Q: The target is an ACT domain-containing protein, and the binder is a 65-residue minibinder.

Target sequence: MTPLPEAAITVSAVRPLDTLLRVAEEARLRRHVRVLTMSLQAMPTTGGSEIELHVQGGHRDVELLCARLRRLVDVRTVMAVPR

Starting design: DDELPLNVRYNFTFVDEDGNESKATVTNEKRFKSGDPDFGEKIREFLKEVEKEVKKAAKKLKKKQ

Backbone model:
């Protein structure tokens, strides 16, 4: 059985803790994408925040997750990079 | 069976009137089981604790002025 590809998903967002919760909930619902790690780096004095997900899943399934994440209210950008 | 490692890092930078920077970092990490029926509630509780630590660290950094 061929192992699934890996990707890094980078999410730029506001209200980083609320957004991190919503991202975790969305990612958990995806049956064909496995989240290996999730991290948040926030800079509260400048207002920037970045959530990074390291995931396993086929390209199509990863893009579907990204599309769902882009619809979250506090999410500004979502980018996926294959690993 | 499956675990989700969650790492939260807050980086604070304050710049005073003279352009002096003060920096602090707050890091919190916890692992959650993906199959846990209380997954969302446990993450929410963890993030509430992270918020408390972030607020505490922000107050300390401002007092160093």
């Amino acid at each position: 059985m061929t192992p699934l590809p890996e990707a890094a998903i980078t999410v730029s967002a506001v209200r980083p803790l609320d957004t991190l919760l919503r991202v975790a909930e969305e990612a958990r619902l995806r049956r064909h994408v496995r989240v290996l790690t999730m991290s948040l780096q926030a800079m509260p004095t400048t207002g920037g925040s970045e959530i990074e997900l390291h995931v396993q899943g086929g390209h199509r399934d990863v893009e579907l997750l990204c599309a769902r994440l882009r619809r979250l209210v506090d999410v500004r950008t979502v980018m996926a990079v294959p690993r | 069976d499956d675990e989700l490692p969650l790492n939260v890092r807050y980086n604070f930078t304050f710049v005073d009137e003279d352009g002096n920077e003060s920096k602090a970092t707050v890091t919190n990490e916890k692992r959650f089981k993906s199959g846990d029926p209380d997954f969302g509630e446990k993450i929410r509780e963890f993030l509430k604790e992270v918020e408390k630590e972030v607020k505490k660290a922000a107050k300390k950094l401002k007092k160093k002025q």

How does this design sit on the target?

A: Its first strand pairs with a target strand through backbone hydrogen bonds to M38, L40 and A42. Its helix lies against target L17, L21 and R28, and a loop also holds R28. All structures and binding effects here are computed, and would need confirming by experiment.

Q: Each step is compared with the reference, the best design so far. What's the binding outcome of E3N/R44Y in the binder?

A: A predicted reduction. Position 3 still grazes target V35, and tyrosine rests on target L21 as arginine does, so the contacts don't explain the loss.

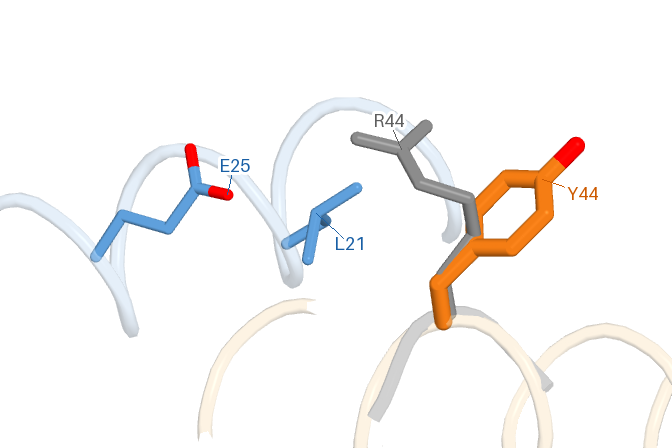
R44Y near target L21 and E25, with the old side chain gray, the new one orange and target residues blue. Here and below, any dashes link polar atoms that lie close in one sampled model; the text counts only contacts that most of the models share.

Q: True or false: G40T would outperform the reference.

A: True, it is predicted to, and it becomes the reference. Glycine only brushes target L21, whereas threonine sits against target E25. Adding a side chain probably fills space between the helices, outweighing the lost contact between binder V50 and target L17.

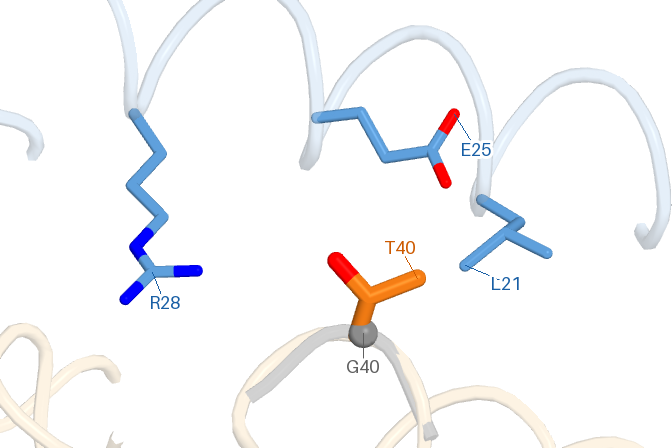
G40T near target L21, E25 and R28.

Q: Does N7F reduce affinity?

A: No, predicted affinity stays about the same. Phenylalanine keeps the backbone bonds to target M38 and L40 and the contact with S39. It also reaches target T37, without evident benefit.

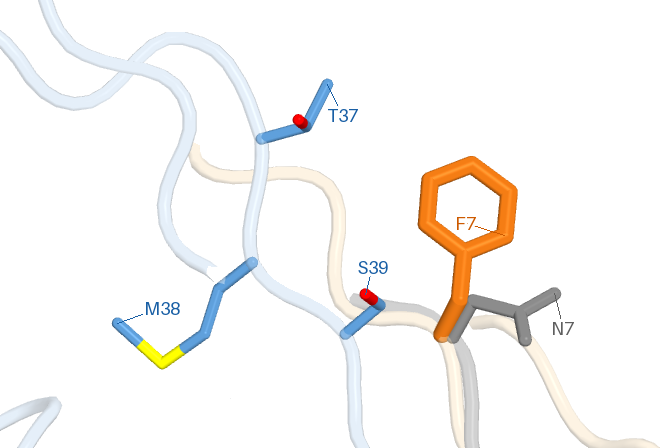
N7F beside target T37, M38 and S39.

Q: Is it true that I43Y/E51I would leave binding unaffected?

A: No, predicted binding drops sharply. In the reference, I43 meets target L21 and E51 meets target L17, but the variant cannot be placed reliably. Tyrosine may crowd the helices, or isoleucine may be a poor substitute for flexible glutamate; neither is tested alone.

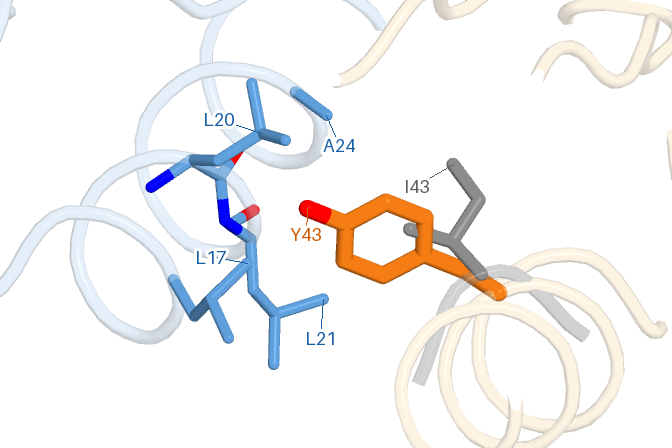
I43Y with target L17, L20, L21 and A24.

Q: Which better describes D36Q/R44F: stronger than the reference, or weaker?

A: Weaker, as modelled. Position 36 keeps its backbone bond to target R28, and position 44 stays on target L21. This second loss involving an aromatic at 44 hints that rings suit it poorly, though both come with another replacement.

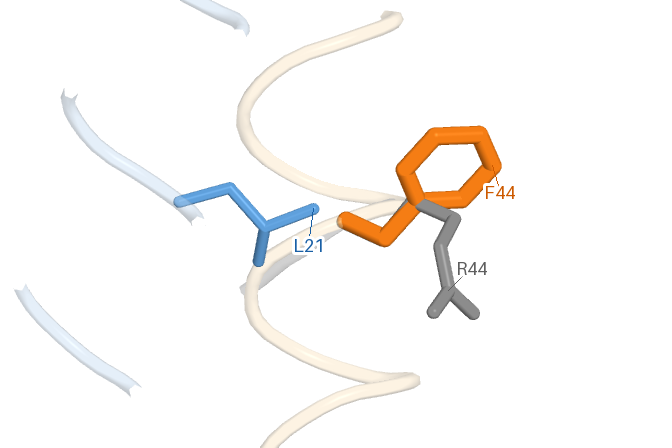
R44F beside target L21.

Q: What's the outcome of R44E?

A: No meaningful shift is predicted. Glutamate still leans on target L21, which suggests that this contact doesn't depend on charge.

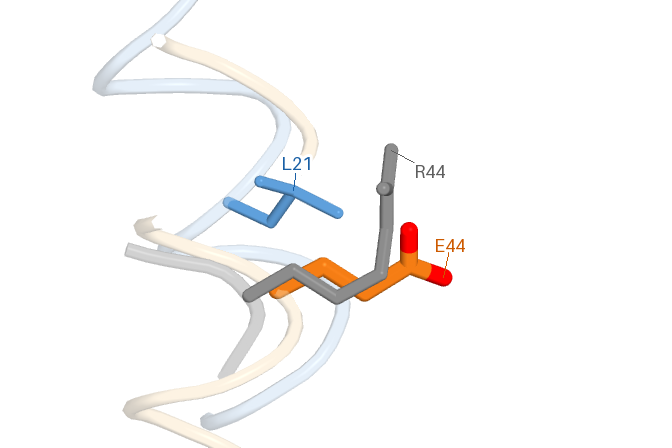
R44E beside target L21.

Q: True or false: D2N/S34N would outperform the reference.

A: False, the two are expected to tie. Position 2 loses its salt bridge to target R34, but binder D1 takes it over and adds a backbone bond, perhaps compensating. Binder position 34 keeps its backbone bond to target R28.

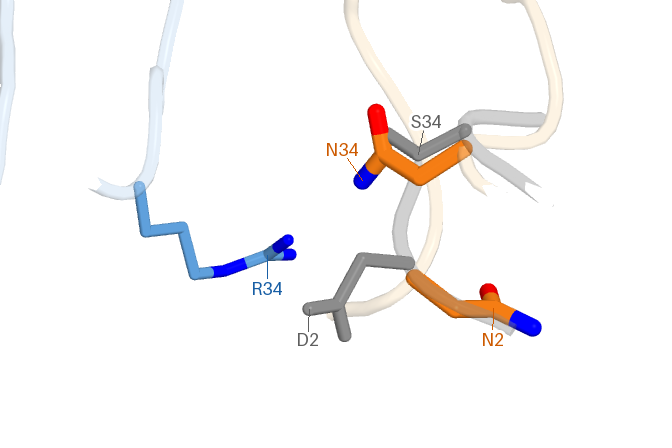
S34N and D2N, shown with target R34.

Q: Does L6N/E51I reduce affinity?

A: Yes, predicted affinity falls greatly, and no reliable pose emerges. Binder L6 normally nestles against target L20 and M38, a greasy patch that probably disfavors polar asparagine. E51I, facing target L17, is now common to two large losses, so it may share the blame.

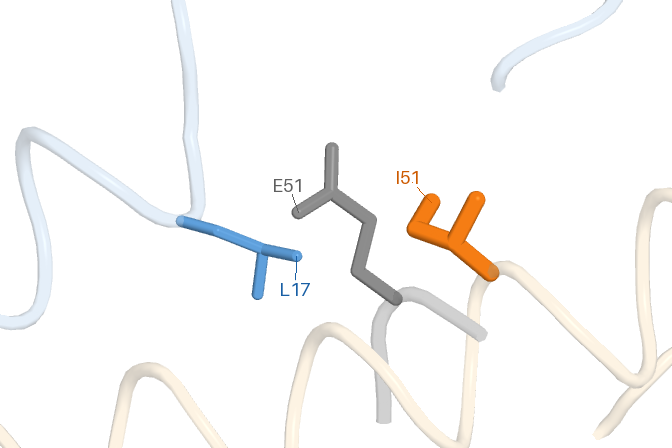
E51I near target L17, with the variant laid onto the reference's pose.

Q: Would Y10M leave binding unaffected?

A: No, computed binding drops. Tyrosine spans target L17, A42 and P44, while methionine contacts L40 and A42. The broad ring seems to link the target's helix, strand and loop in a way the slimmer chain cannot.

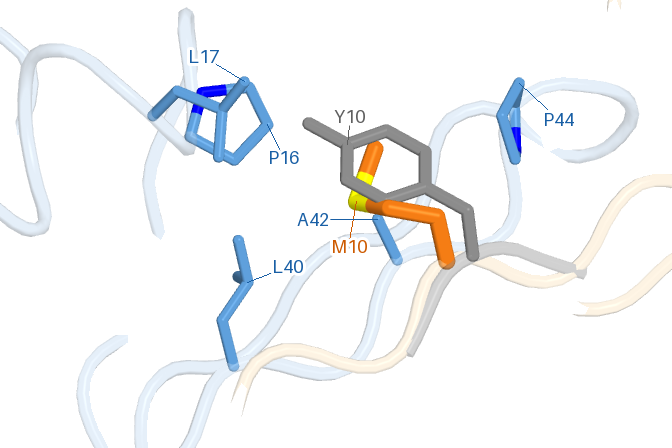
Y10M among target P16, L17, L40, A42 and P44.

Q: Is P5L/S34V a stronger binder or a weaker one?

A: A stronger one by prediction, and both replacements join G40T in the reference. Position 5 keeps its contact with target T37 and backbone bond to M38, and adds a backbone bond to L36. Leucine has the amide hydrogen that proline lacks, which plausibly extends the strand pairing. Binder V34 retains the bond to target R28, and its share of the gain is unknown.

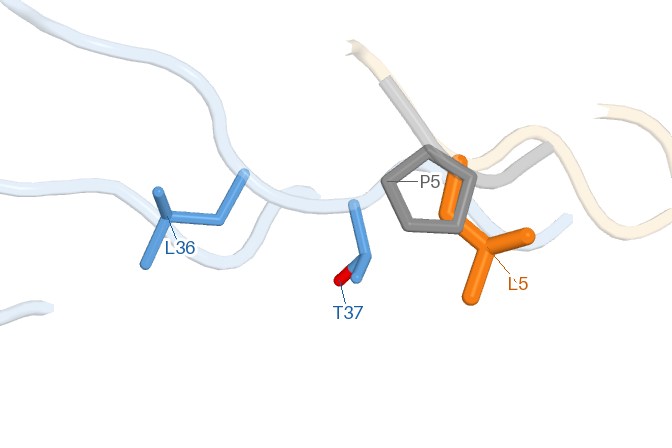
P5L beside target L36 and T37.

Q: What's the binding outcome of E3D/L4H?

A: A large predicted reduction. Leucine covers target V35, T37 and M38, whereas histidine keeps only V35, albeit with a hydrogen bond to its backbone. Position 3 loses its faint contacts, and binder N7 leaves target S39. Reduced nonpolar coverage may be the cause, though the replacements aren't separated.

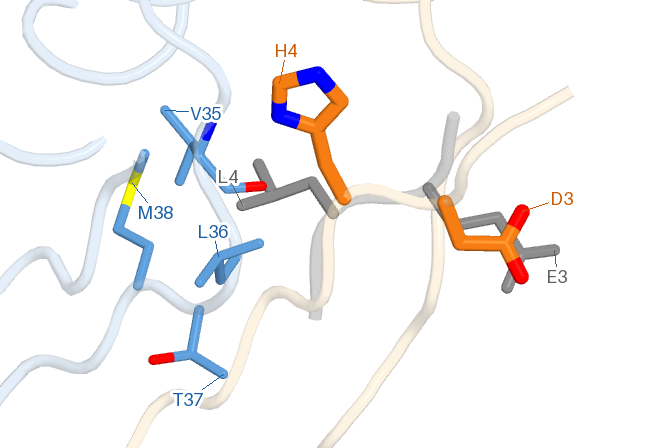
L4H and E3D along target V35, L36, T37 and M38.

Q: True or false: F39E/L47M would outperform the reference.

A: False, it is predicted to fall far short. Glutamate still touches target R28, while position 47 shifts from target L21 to L17 and L20. Binder V34 and D36 lose their bonds to target R28, and T40 leaves target E25, suggesting that the pair unsettles the binder's loop and helix.

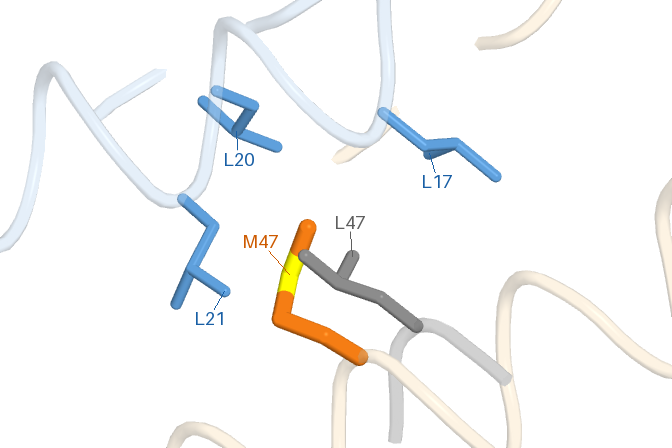
L47M near target L17, L20 and L21.

Q: Does N7E/Y10I reduce affinity?

A: Yes, modelled affinity declines. Glutamate keeps the strand pairing, touches target T37 and hydrogen-bonds to S39. Isoleucine, however, holds only target P44, losing L17 and A42. Given Y10M, removing the ring is a plausible cause.

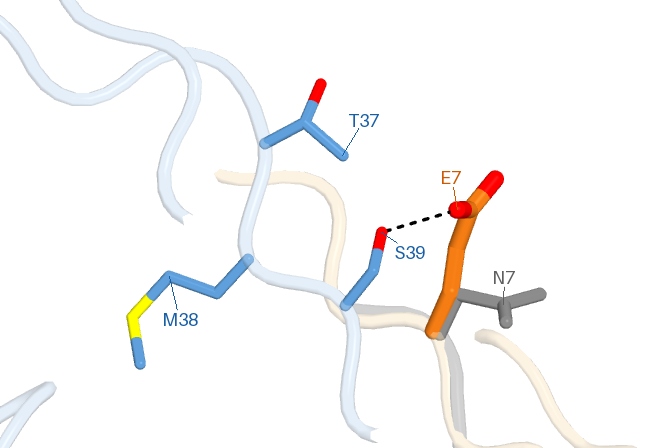
N7E beside target T37, M38 and S39.

Q: Is it true that L6P would leave binding unaffected?

A: No, predicted binding falls steeply, with no dependable placement on the target. Proline probably distorts the pairing strand while giving up leucine's fit against target L20 and M38.

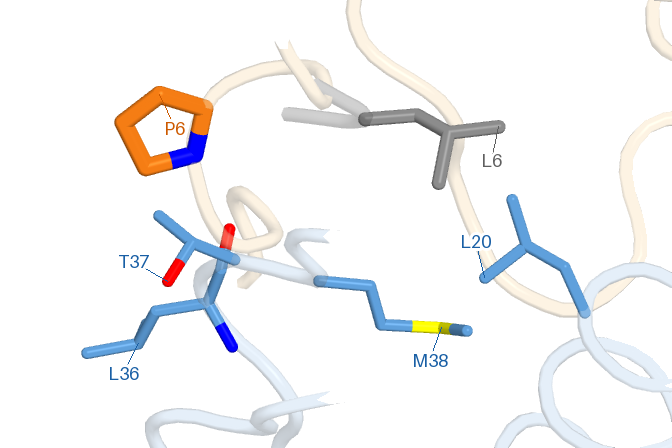
L6P laid onto the reference's pose, with target L20, L36, T37 and M38.

Q: Which describes Y10V: stronger or weaker?

A: Much weaker, by prediction. Valine touches target A42 and P44 but loses L17, apparently being too short to reach the target's helix.

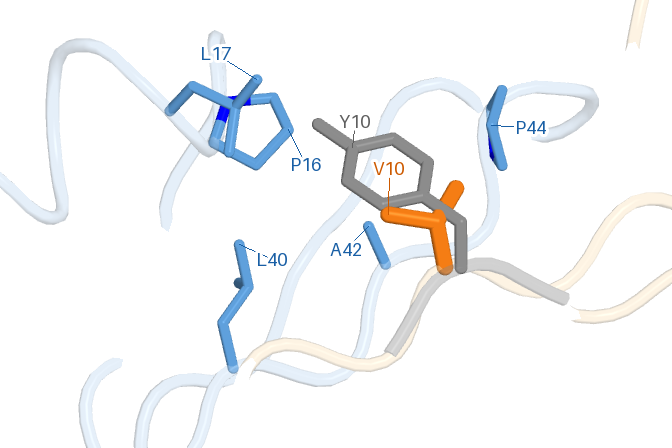
Y10V among target P16, L17, L40, A42 and P44.

Q: What's the outcome of Y10R?

A: A large computed reduction. Arginine only skims target L17 and A42. Binder N11, F12 and T13 also lose their respective holds on target A42, P44 and T45. A charge in this nonpolar site seems to loosen that end of the strand.

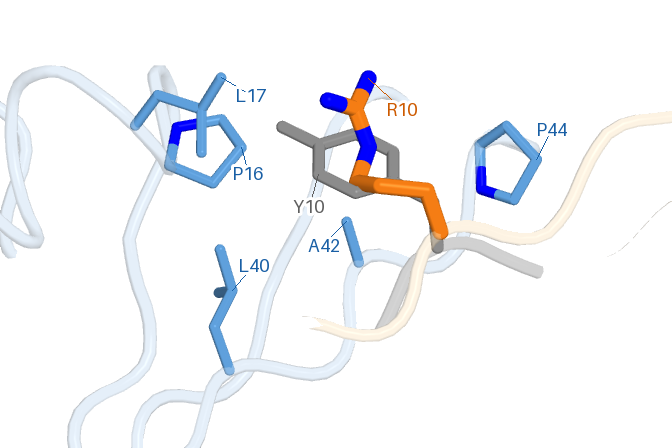
Y10R among target P16, L17, L40, A42 and P44.

Q: True or false: F39Y/L47R would outperform the reference.

A: False, it is expected to underperform. Tyrosine stays on target R28, and arginine keeps target L21 while adding L17 and a salt bridge to D18. Binder T40 and V50 gain contacts too, so the contacts don't account for the loss. Partly burying a charge among leucines might.

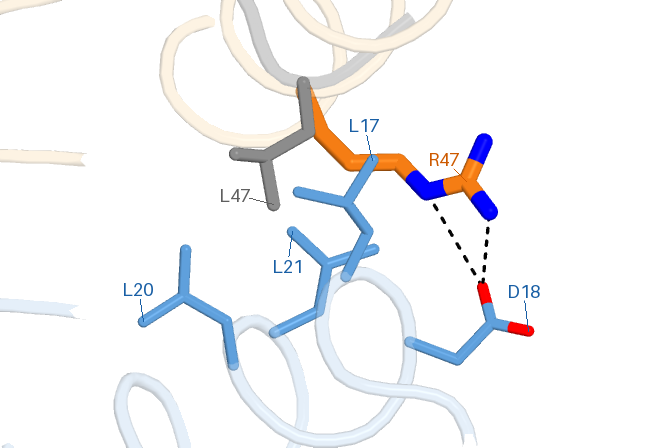
L47R near target L17, D18, L20 and L21.

Q: Does R44N reduce affinity?

A: No, predicted affinity is essentially unchanged. Asparagine keeps the contact with target L21, as arginine and glutamate do, so the position appears to accept varied polar side chains.

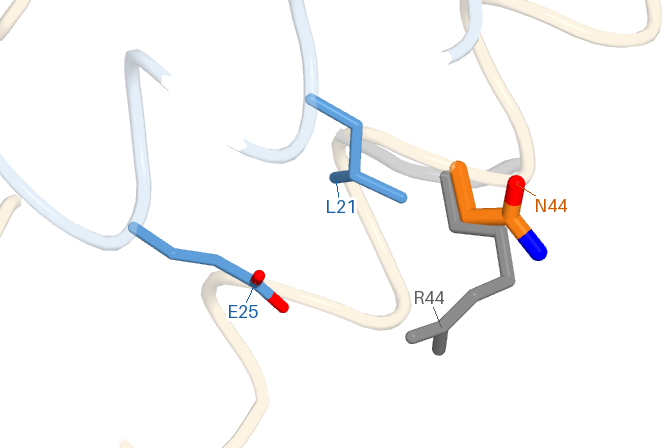
R44N near target L21 and E25.

Q: Would N11L/I43V leave binding unaffected?

A: No, predicted binding rises, and both replacements are kept. Leucine retains the backbone bond to target A42 and adds nonpolar contact with target M43. Binder V43 stays on target L21, and binder V34 now also rests against target R28. The added packing may explain the gain, but neither replacement can be credited alone.

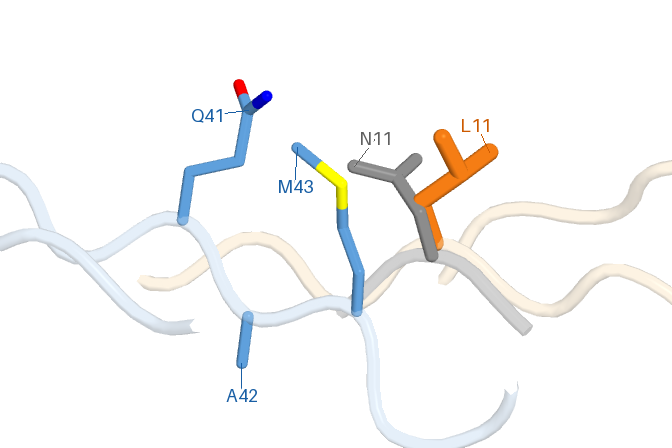
N11L beside target Q41, A42 and M43.

Q: Which design is best overall?

A: The one carrying P5L/N11L/S34V/G40T/I43V. It is predicted to bind far better than the start, with a confidently modelled interface.

Final design: DDELLLNVRYLFTFVDEDGNESKATVTNEKRFKVGDPDFTEKVREFLKEVEKEVKKAAKKLKKKQ

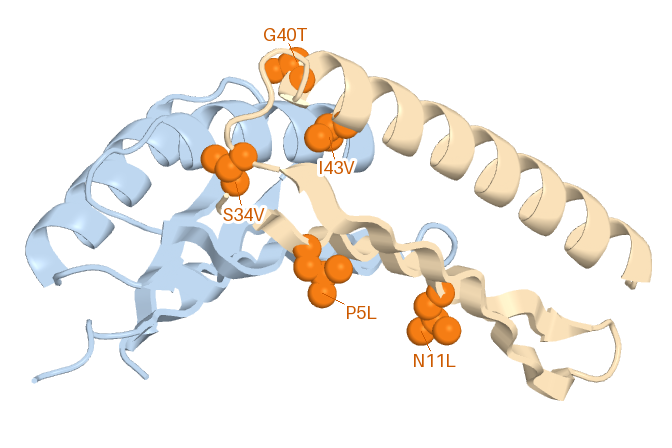
The final complex, with the target pale blue, the binder pale orange and side chains that differ from the start as orange spheres.

Q: What does this target want from a binder?

A: The predictions favor a strand paired along target L36 to A42, with leucines at binder positions 4 and 6 covering nonpolar surface and tyrosine at 10 bridging target L17, A42 and P44. Leucines at 5 and 11 and valines at 34 and 43 are favored as parts of paired replacements. On the binder's helix, the predictions favor threonine at 40 against target E25 and, less certainly, keeping F39 on target R28, L47 on target L21 and E51 on target L17. Binder position 7 tolerates phenylalanine, and 44 accepts several polar residues.

They disfavor proline at 6 and smaller or charged substitutes for Y10. Paired replacements also caution against polar residues at 4 and 6, charges at 39 and 47, aromatics at 43 and 44, and isoleucine at 51.